Interviewer: The target is Immunity protein 10 from the Telluria group, possibly just one domain of it. Its sequence is MKNIFTFRAASIAAQEADDSYIVGFADSRSQPQEYIILQRSVYPDGEPDEDEPDTYFLEINDQATSGYGGIQSATLSQDSFTLVLADDNEYSDGLTAVTVRFDAAQLPADLKQYLGQIFHGTDCTFTAS
The starting design, a 63-residue minibinder, is MRKSLKSQIKRFLFLMYFGRGGYKDFSEETRERIKKRAKDILEEAKDDEDYEKSAEEIKKAIA

Modelled complex:
Amino acid sequence: MKNIFTFRAASIAAQEADDSYIVGFADSRSQPQEYIILQRSVYPDGEPDEDEPDTYFLEINDQATSGYGGIQSATLSQDSFTLVLADDNEYSDGLTAVTVRFDAAQLPADLKQYLGQIFHGTDCTFTAS
Amino acid sequence: MRKSLKSQIKRFLFLMYFGRGGYKDFSEETRERIKKRAKDILEEAKDDEDYEKSAEEIKKAIA
């Protein structure tokens, strides 16, 4: 049976910090139980950590359910964000997709740009509409 | 594949951002998850001068 993880985000955040782009969707601002975090590290003026791959990092709900790569496609619409995971992903047994739903009014103005930076140059096909 | 300590710290602080009012505004269950995550980071950063300031920030955030 294919497993699709779906949740509604009450909080969406996107930021650029020193050497990273970070985007997060969470079911609660004060009590995040269902969430994803996407992060892309860049090192324009610093040295990368040892063996840091030049790709995105994804975390789902828990630090232990995280890793680099493993997304086949990412699609952002005005009220949803969907990750179709690669067949051989190691995020969770049987997990094939993550779907986040949200109110269009919550969408940060720069989210599309930050997601583009996160997936740029990777095997993940990013589509925004 | 290895997870860099620098990136782990950034994600930890990013999660604290969702809480806005700080650590004490999280539920008891969430606070326990945050403490465990912080403990793991602090152990990895132990005795590393490059992360001394970050370690103090993490300790302060969950005090």
């Amino acid at each position: 049976m294919k497993n699709i993880f779906t949740f509604r985000a009450a909080s969406i955040a996107a930021q650029e910090a020193d050497d990273s782009y970070i985007v997060g969707f969470a079911d609660s601002r004060s009590q995040p139980q269902e969430y994803i975090i996407l992060q892309r590290s860049v090192y324009p003026d610093g040295e990368p950590d040892e063996d840091e791959p030049d790709t995105y990092f994804l975390e789902i709900n828990d630090q232990a359910t995280s890793g680099y790569g493993g997304i086949q496609s990412a699609t952002l619409s005005q009220d949803s964000f969907t990750l179709v995971l690669a067949d051989d992903n190691e995020y969770s047994d049987g997990l094939t997709a993550v779907t986040v739903r949200f109110d269009a009014a919550q969408l940060p103005a720069d989210l599309k740009q930050y997601l583009g930076q996160i997936f740029h140059g990777t095997d993940c096909t990013f589509t925004a509409s | 594949m290895r997870k860099s300590l620098k990136s782990q710290i950034k994600r930890f602080l990013f999660l604290m951002y969702f809480g806005r009012g700080g650590y004490k505004d999280f539920s008891e269950e969430t606070r326990e998850r945050i403490k465990k995550r912080a403990k793991d980071i602090l152990e990895e950063a132990k005795d590393d001068e490059d992360y001394e300031k970050s370690a103090e920030e993490i300790k302060k955030a969950i005090a």
What is the site like?

Designer: The target's strands present a mixed surface, including nonpolar Ile22 and Ile37 and polar Gln15, Gln39 and Glu59. Around them lie the Arg29 to Gln33 loop and an acidic loop carrying Asp49 and Glu52. Every structure and outcome here is computed, and none is measured. The starting design has no reliably predicted placement on the target.

Interviewer: What does the binder's Phe14Ile + Glu29Leu candidate do?

Designer: It ranks worse than the start, our baseline. Helix 1 loses an aromatic ring and helix 2 a charge, but neither design docks reliably, so contacts cannot say why.

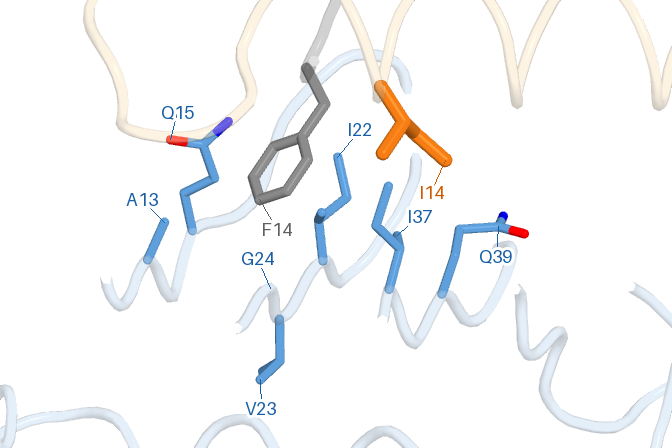
Phe14Ile near the target's Ile22, Gly24 and Ile37, with the old side chain gray, the new one orange and target residues blue. Only one of the repeated predictions is pictured each time, with dashes for its possible hydrogen bonds; the text follows the consensus of the predictions, so the two can differ.

Interviewer: And Arg11Tyr + Phe14Leu?

Designer: That ranks lower too. Both mutations are in helix 1, removing a positive charge and moving the aromatic bulk. Placement remains uncertain, and their effects cannot be separated.

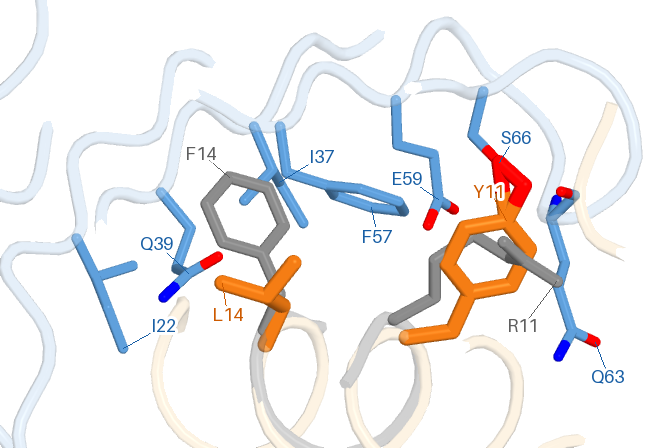
Arg11Tyr + Phe14Leu with the target's Ile37, Phe57 and Glu59.

Interviewer: What about Arg2Asn?

Designer: The ranking is about unchanged. This loop residue loses its charge, with no dependable contacts before or after, and the baseline stays.

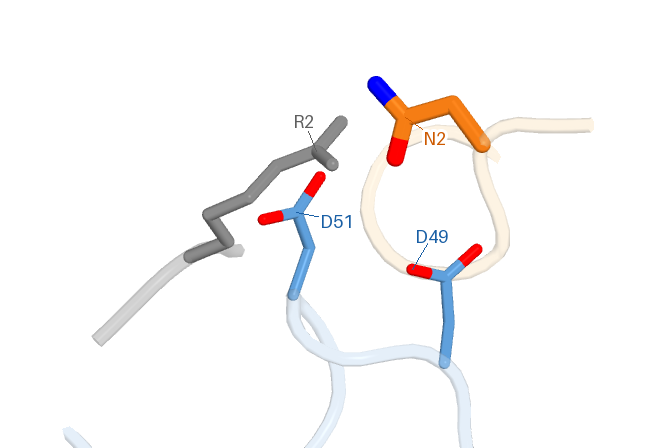
Arg2Asn with the target's Asp49 and Asp51.

Interviewer: How does Ser4Leu + Lys60Glu fare?

Designer: It is predicted to weaken binding. Helix 1 gains a greasy side chain and helix 3 has a charge reversed, but there is still no trustworthy interface to explain the drop.

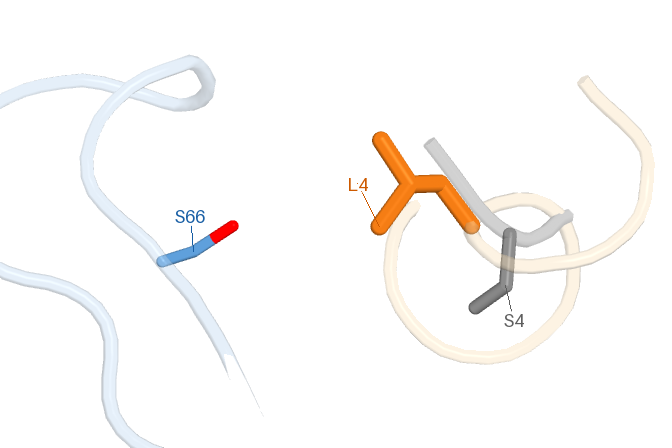
Ser4Leu with the target's Ser66.

Interviewer: What happens with Ile9Val + Tyr17Asn?

Designer: This candidate ranks better and becomes the baseline. The binder now has a credible placement, with Asn17 in helix 1 hydrogen-bonding to the target's Gln15, a natural pairing of amides. Val9, in the same helix, makes no consistent target contact, though either mutation could be responsible.

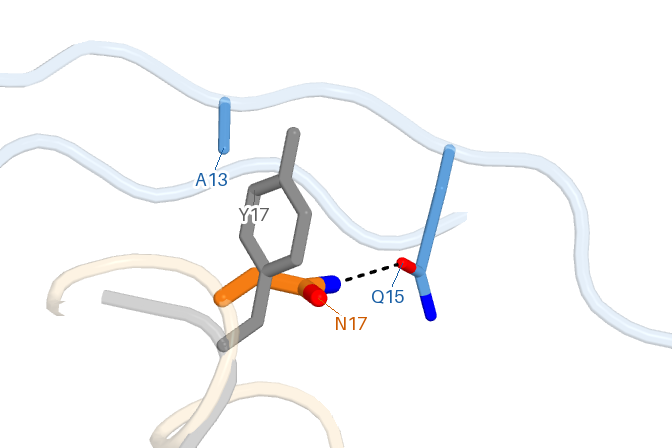
Tyr17Asn with the target's Ala13 and Gln15.

Interviewer: And Gly19Ser?

Designer: It ranks far higher and is carried forward. Either residue at this loop position only grazes the target's Arg29, but the binder's neighboring Phe18 now rests against the target's Ile37. Serine is less flexible than glycine, so it may steady the end of helix 1 and help seat that ring.

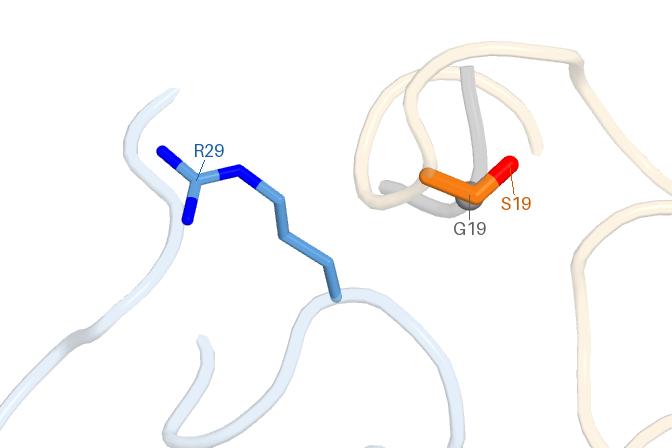
Gly19Ser with the target's Arg29.

Interviewer: What comes of Ser4Ala + Leu15Phe + Asn17Leu?

Designer: It ranks about level, so the baseline stands. Binder position 4 stays marginal, position 15 moves from the target's Ile37 to Pro32 and Tyr35, and Leu17 leans on Gln15 without the hydrogen bond. The binder's Phe18 gains contact with Pro32, while its Arg11 loses a salt bridge to Glu59. Gains and losses may cancel.

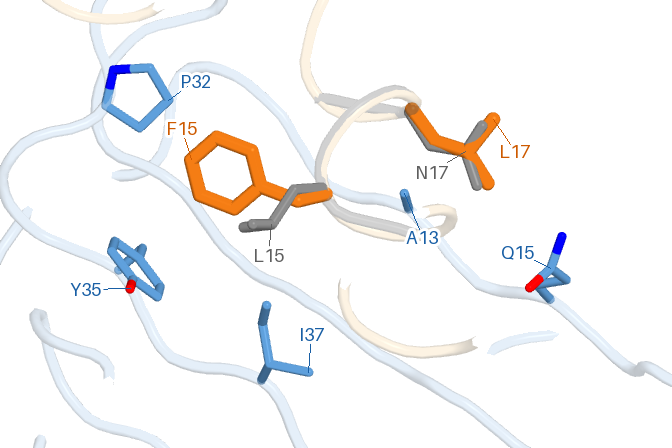
Leu15Phe + Asn17Leu with the target's Gln15, Pro32, Tyr35 and Ile37.

Interviewer: And Met1Val + Ser27Tyr + Glu29Ser?

Designer: Predicted binding is much weaker, and the binder loses its defined placement. In the baseline, Met1 lies against the target's Tyr68, Ser27 makes a backbone-to-backbone hydrogen bond with Ser30 and touches Gln31, and Glu29 hydrogen-bonds to Gln31. Bulky tyrosine and short serine could disturb that loop contact, but no mutation can be singled out.

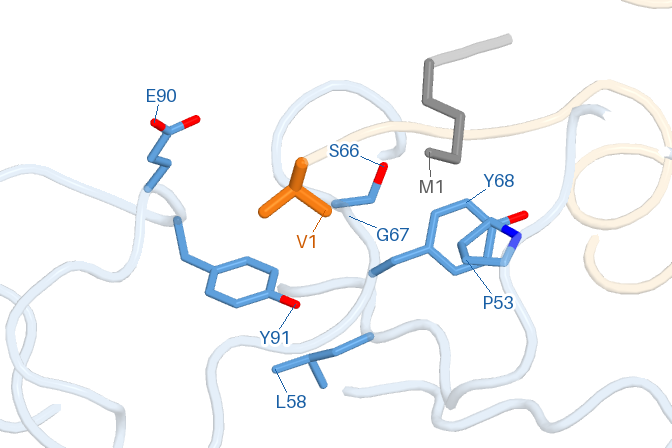
Met1Val with the target's Pro53, Leu58 and Tyr68.

Interviewer: What does Arg20Lys + Ala45Gly + Tyr51Phe give?

Designer: A higher ranking, and a new baseline. Arg20, in a loop, only brushes the target's Arg29, and Lys20 has no lasting target contact. Neither do positions 45 and 51, in helices 2 and 3, before or after. Elsewhere, the binder's Lys3 leaves the target's Phe57 for Tyr43, Glu52 and the backbone of Glu47. Any benefit appears indirect, and the mutated residues' contacts do not explain it.

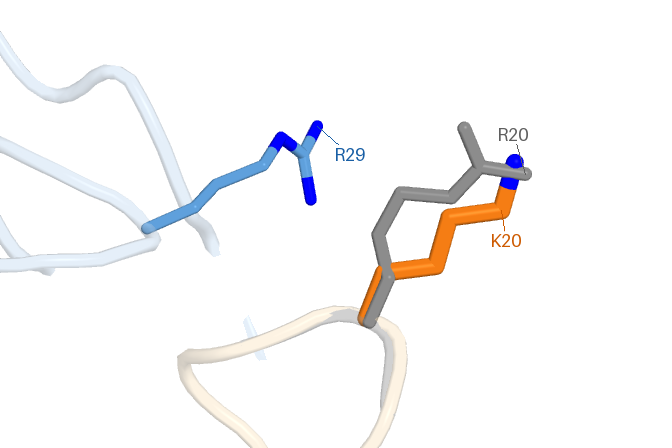
Arg20Lys with the target's Arg29.

Interviewer: What about Ser7Pro?

Designer: It ranks far worse, with no reliable docking left. The binder's Ser7 hydrogen-bonds to the target's Gln39 through its backbone and to Ser41 through its side chain. Proline has neither a hydroxyl nor a backbone NH, and it probably distorts helix 1 as well.

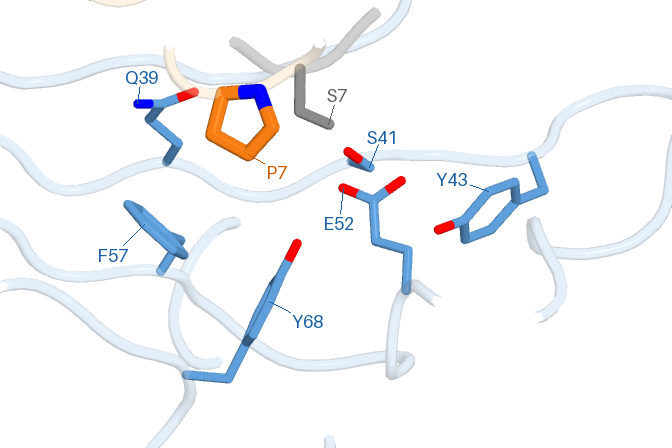
Ser7Pro with the target's Gln39, Ser41 and Tyr43.

Interviewer: And Ser7Pro + Phe18Leu?

Designer: Again the ranking is far lower. Pro7 touches the target's Glu52 in place of serine's hydrogen bonds. Leu18 makes backbone hydrogen bonds to Ser11 and Arg29 but loses the ring's packing on Gly24, Phe25, Ala26, Tyr35 and Ile37. The binder's Lys10 finds Asp18 and Ser20, while its Lys3 leaves the acidic loop. Proline alone causes a large drop, so leucine's share is unknown.

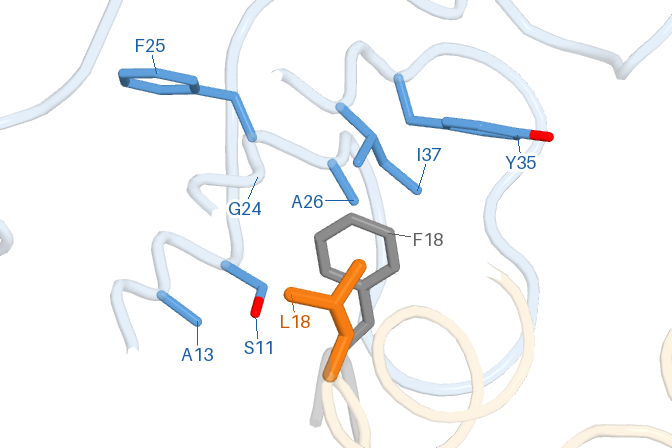
Phe18Leu with the target's Gly24, Ala26, Tyr35 and Ile37.

Interviewer: How does Phe26Ile do?

Designer: It is predicted to weaken binding greatly. Phe26, in the binder's loop, lies against the target's Arg29, Ser30 and Pro32, whereas isoleucine reaches only Gln31. The binder shifts, and although its Phe18 picks up packing on Ser11 and Ala13, hydrogen bonds from Lys3, Ser7 and Asn17 are lost. The flat ring likely braces the whole arrangement.

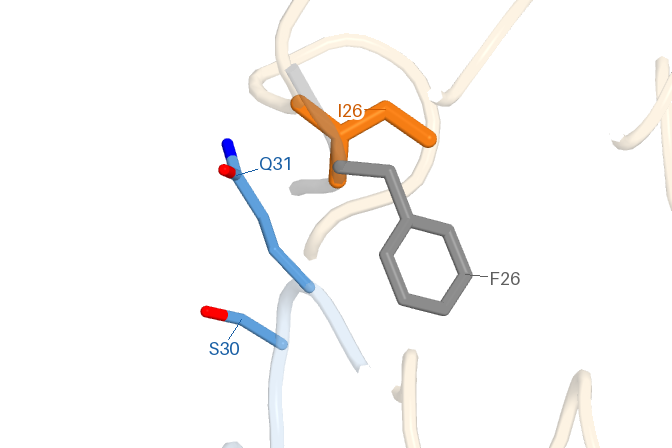
Phe26Ile with the target's Ser30 and Gln31.

Interviewer: And Lys3Asn?

Designer: There is little change in rank, and the baseline stays. Lys3 sits among the target's Tyr43, Glu47, Asp49 and Glu52, whereas asparagine touches Phe57 and hydrogen-bonds to Tyr68. The binder's Ser7 loses its bond to Ser41, but Ser4 gains one to Glu52 and Arg11 packs against Glu59. A positive charge at position 3 seems dispensable.

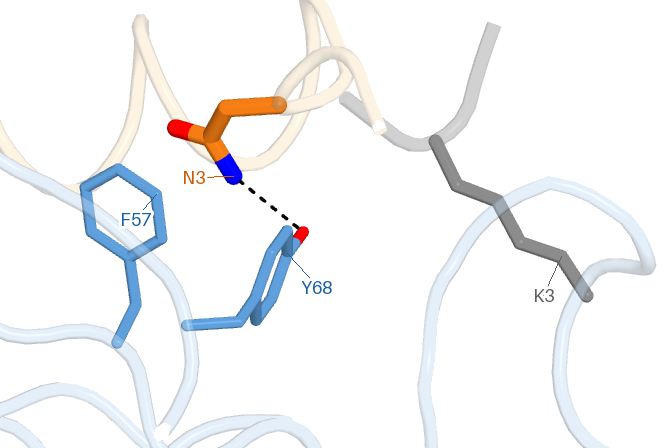
Lys3Asn with the target's Phe57 and Tyr68.

Interviewer: What happens with Lys3Phe + Phe14Val?

Designer: This candidate ranks much worse and has no dependable placement. The baseline's Phe14 spreads over the target's Ala13, Gln15, Ile22, Val23, Gly24 and Ile37, a patch valine is probably too small to cover. Phenylalanine may also suit the acidic loop poorly, so both mutations are suspects.

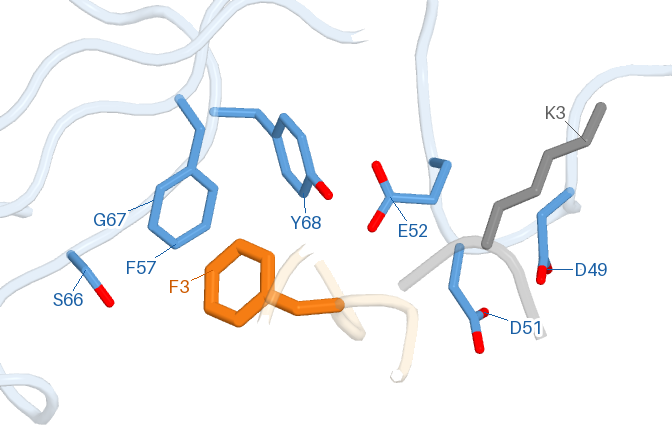
Lys3Phe with the target's Asp49, Glu52, Phe57 and Tyr68.

Interviewer: And Lys3Arg + Phe14Ile?

Designer: Predicted binding weakens sharply. Arg3 stays at the acidic loop and forms a salt bridge with the target's Asp49. Ile14 keeps Ala13, Ile22 and Ile37 and adds Ala14, but loses Gln15, Val23 and Gly24. Despite some new packing nearby, the binder's Asn17 loses its Gln15 bond and Phe18 leaves Ile37. Losing the ring is the likelier cause, though it is not isolated.

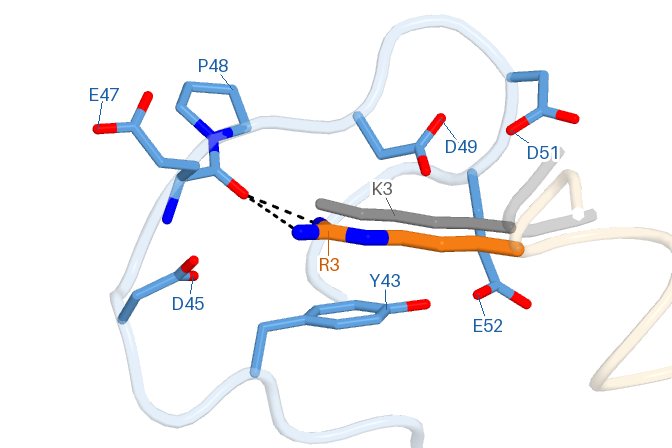
Lys3Arg with the target's Tyr43, Asp49 and Glu52.

Interviewer: What about Lys3Tyr + Asp25Glu?

Designer: It ranks lower. Tyr3 abandons the acidic loop for the target's Phe57 and Tyr68, and the binder's Ser7 loses its bonds to Gln39 and Ser41. Loop position 25 just skims Ser30 either way. Asn3 makes a similar move without penalty, so tyrosine's bulk may be what dislodges Ser7, though Asp25Glu could contribute.

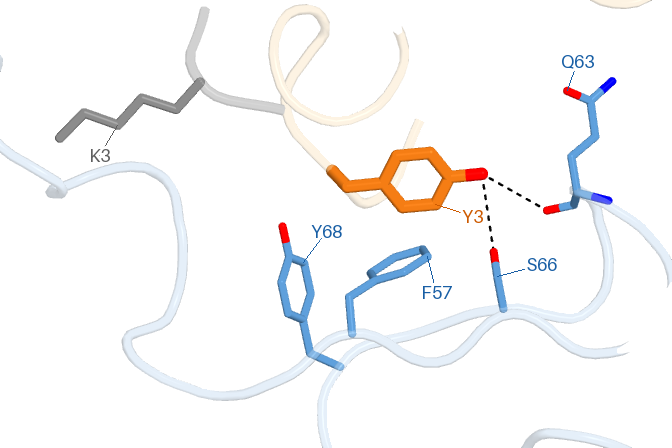
Lys3Tyr with the target's Phe57 and Tyr68.

Interviewer: Which design ranks best overall?

Designer: The one carrying Ile9Val + Tyr17Asn + Gly19Ser + Arg20Lys + Ala45Gly + Tyr51Phe. It ranks far better than the start and has a confidently predicted interface. Its sequence is MRKSLKSQVKRFLFLMNFSKGGYKDFSEETRERIKKRAKDILEEGKDDEDFEKSAEEIKKAIA

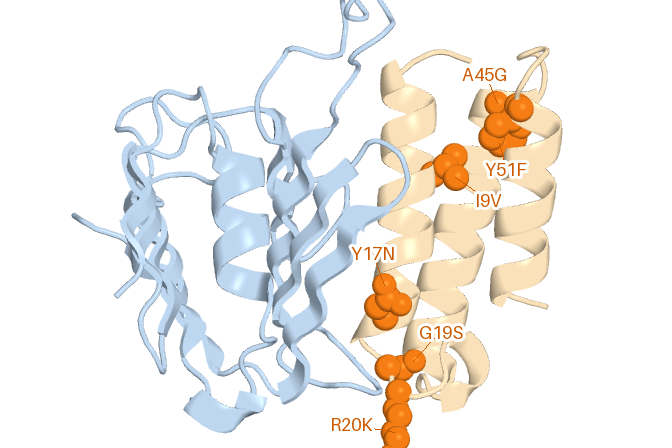
The final complex, with the target pale blue, the binder pale orange and side chains that differ from the start as orange spheres.

Interviewer: So what does this target want from a binder?

Designer: The predictions favor a helix laying aromatic rings on the target's strands: binder Phe14 over Ile22 and Gly24, and Phe18 over Ala26 and Tyr35, both joining Leu15 at Ile37. Every replacement of those rings ranks lower, though always alongside another mutation. Single mutations support Phe26 against the target's Pro32 loop, serine over glycine at binder position 19, and Ser7, by Gln39 and Ser41, over proline.

Polar contacts surround this core. The binder's Arg11 and Arg37 form salt bridges with the target's Glu59, Asn17 pairs with Gln15, and Ser27 and Glu29 hold Gln31, while Thr30 and Arg33 meet Pro32. Binder position 3 accepts lysine or asparagine. The predictions argue against proline at position 7 and isoleucine at 26 and, less certainly, against aliphatic residues at 14 or aromatic ones at 3.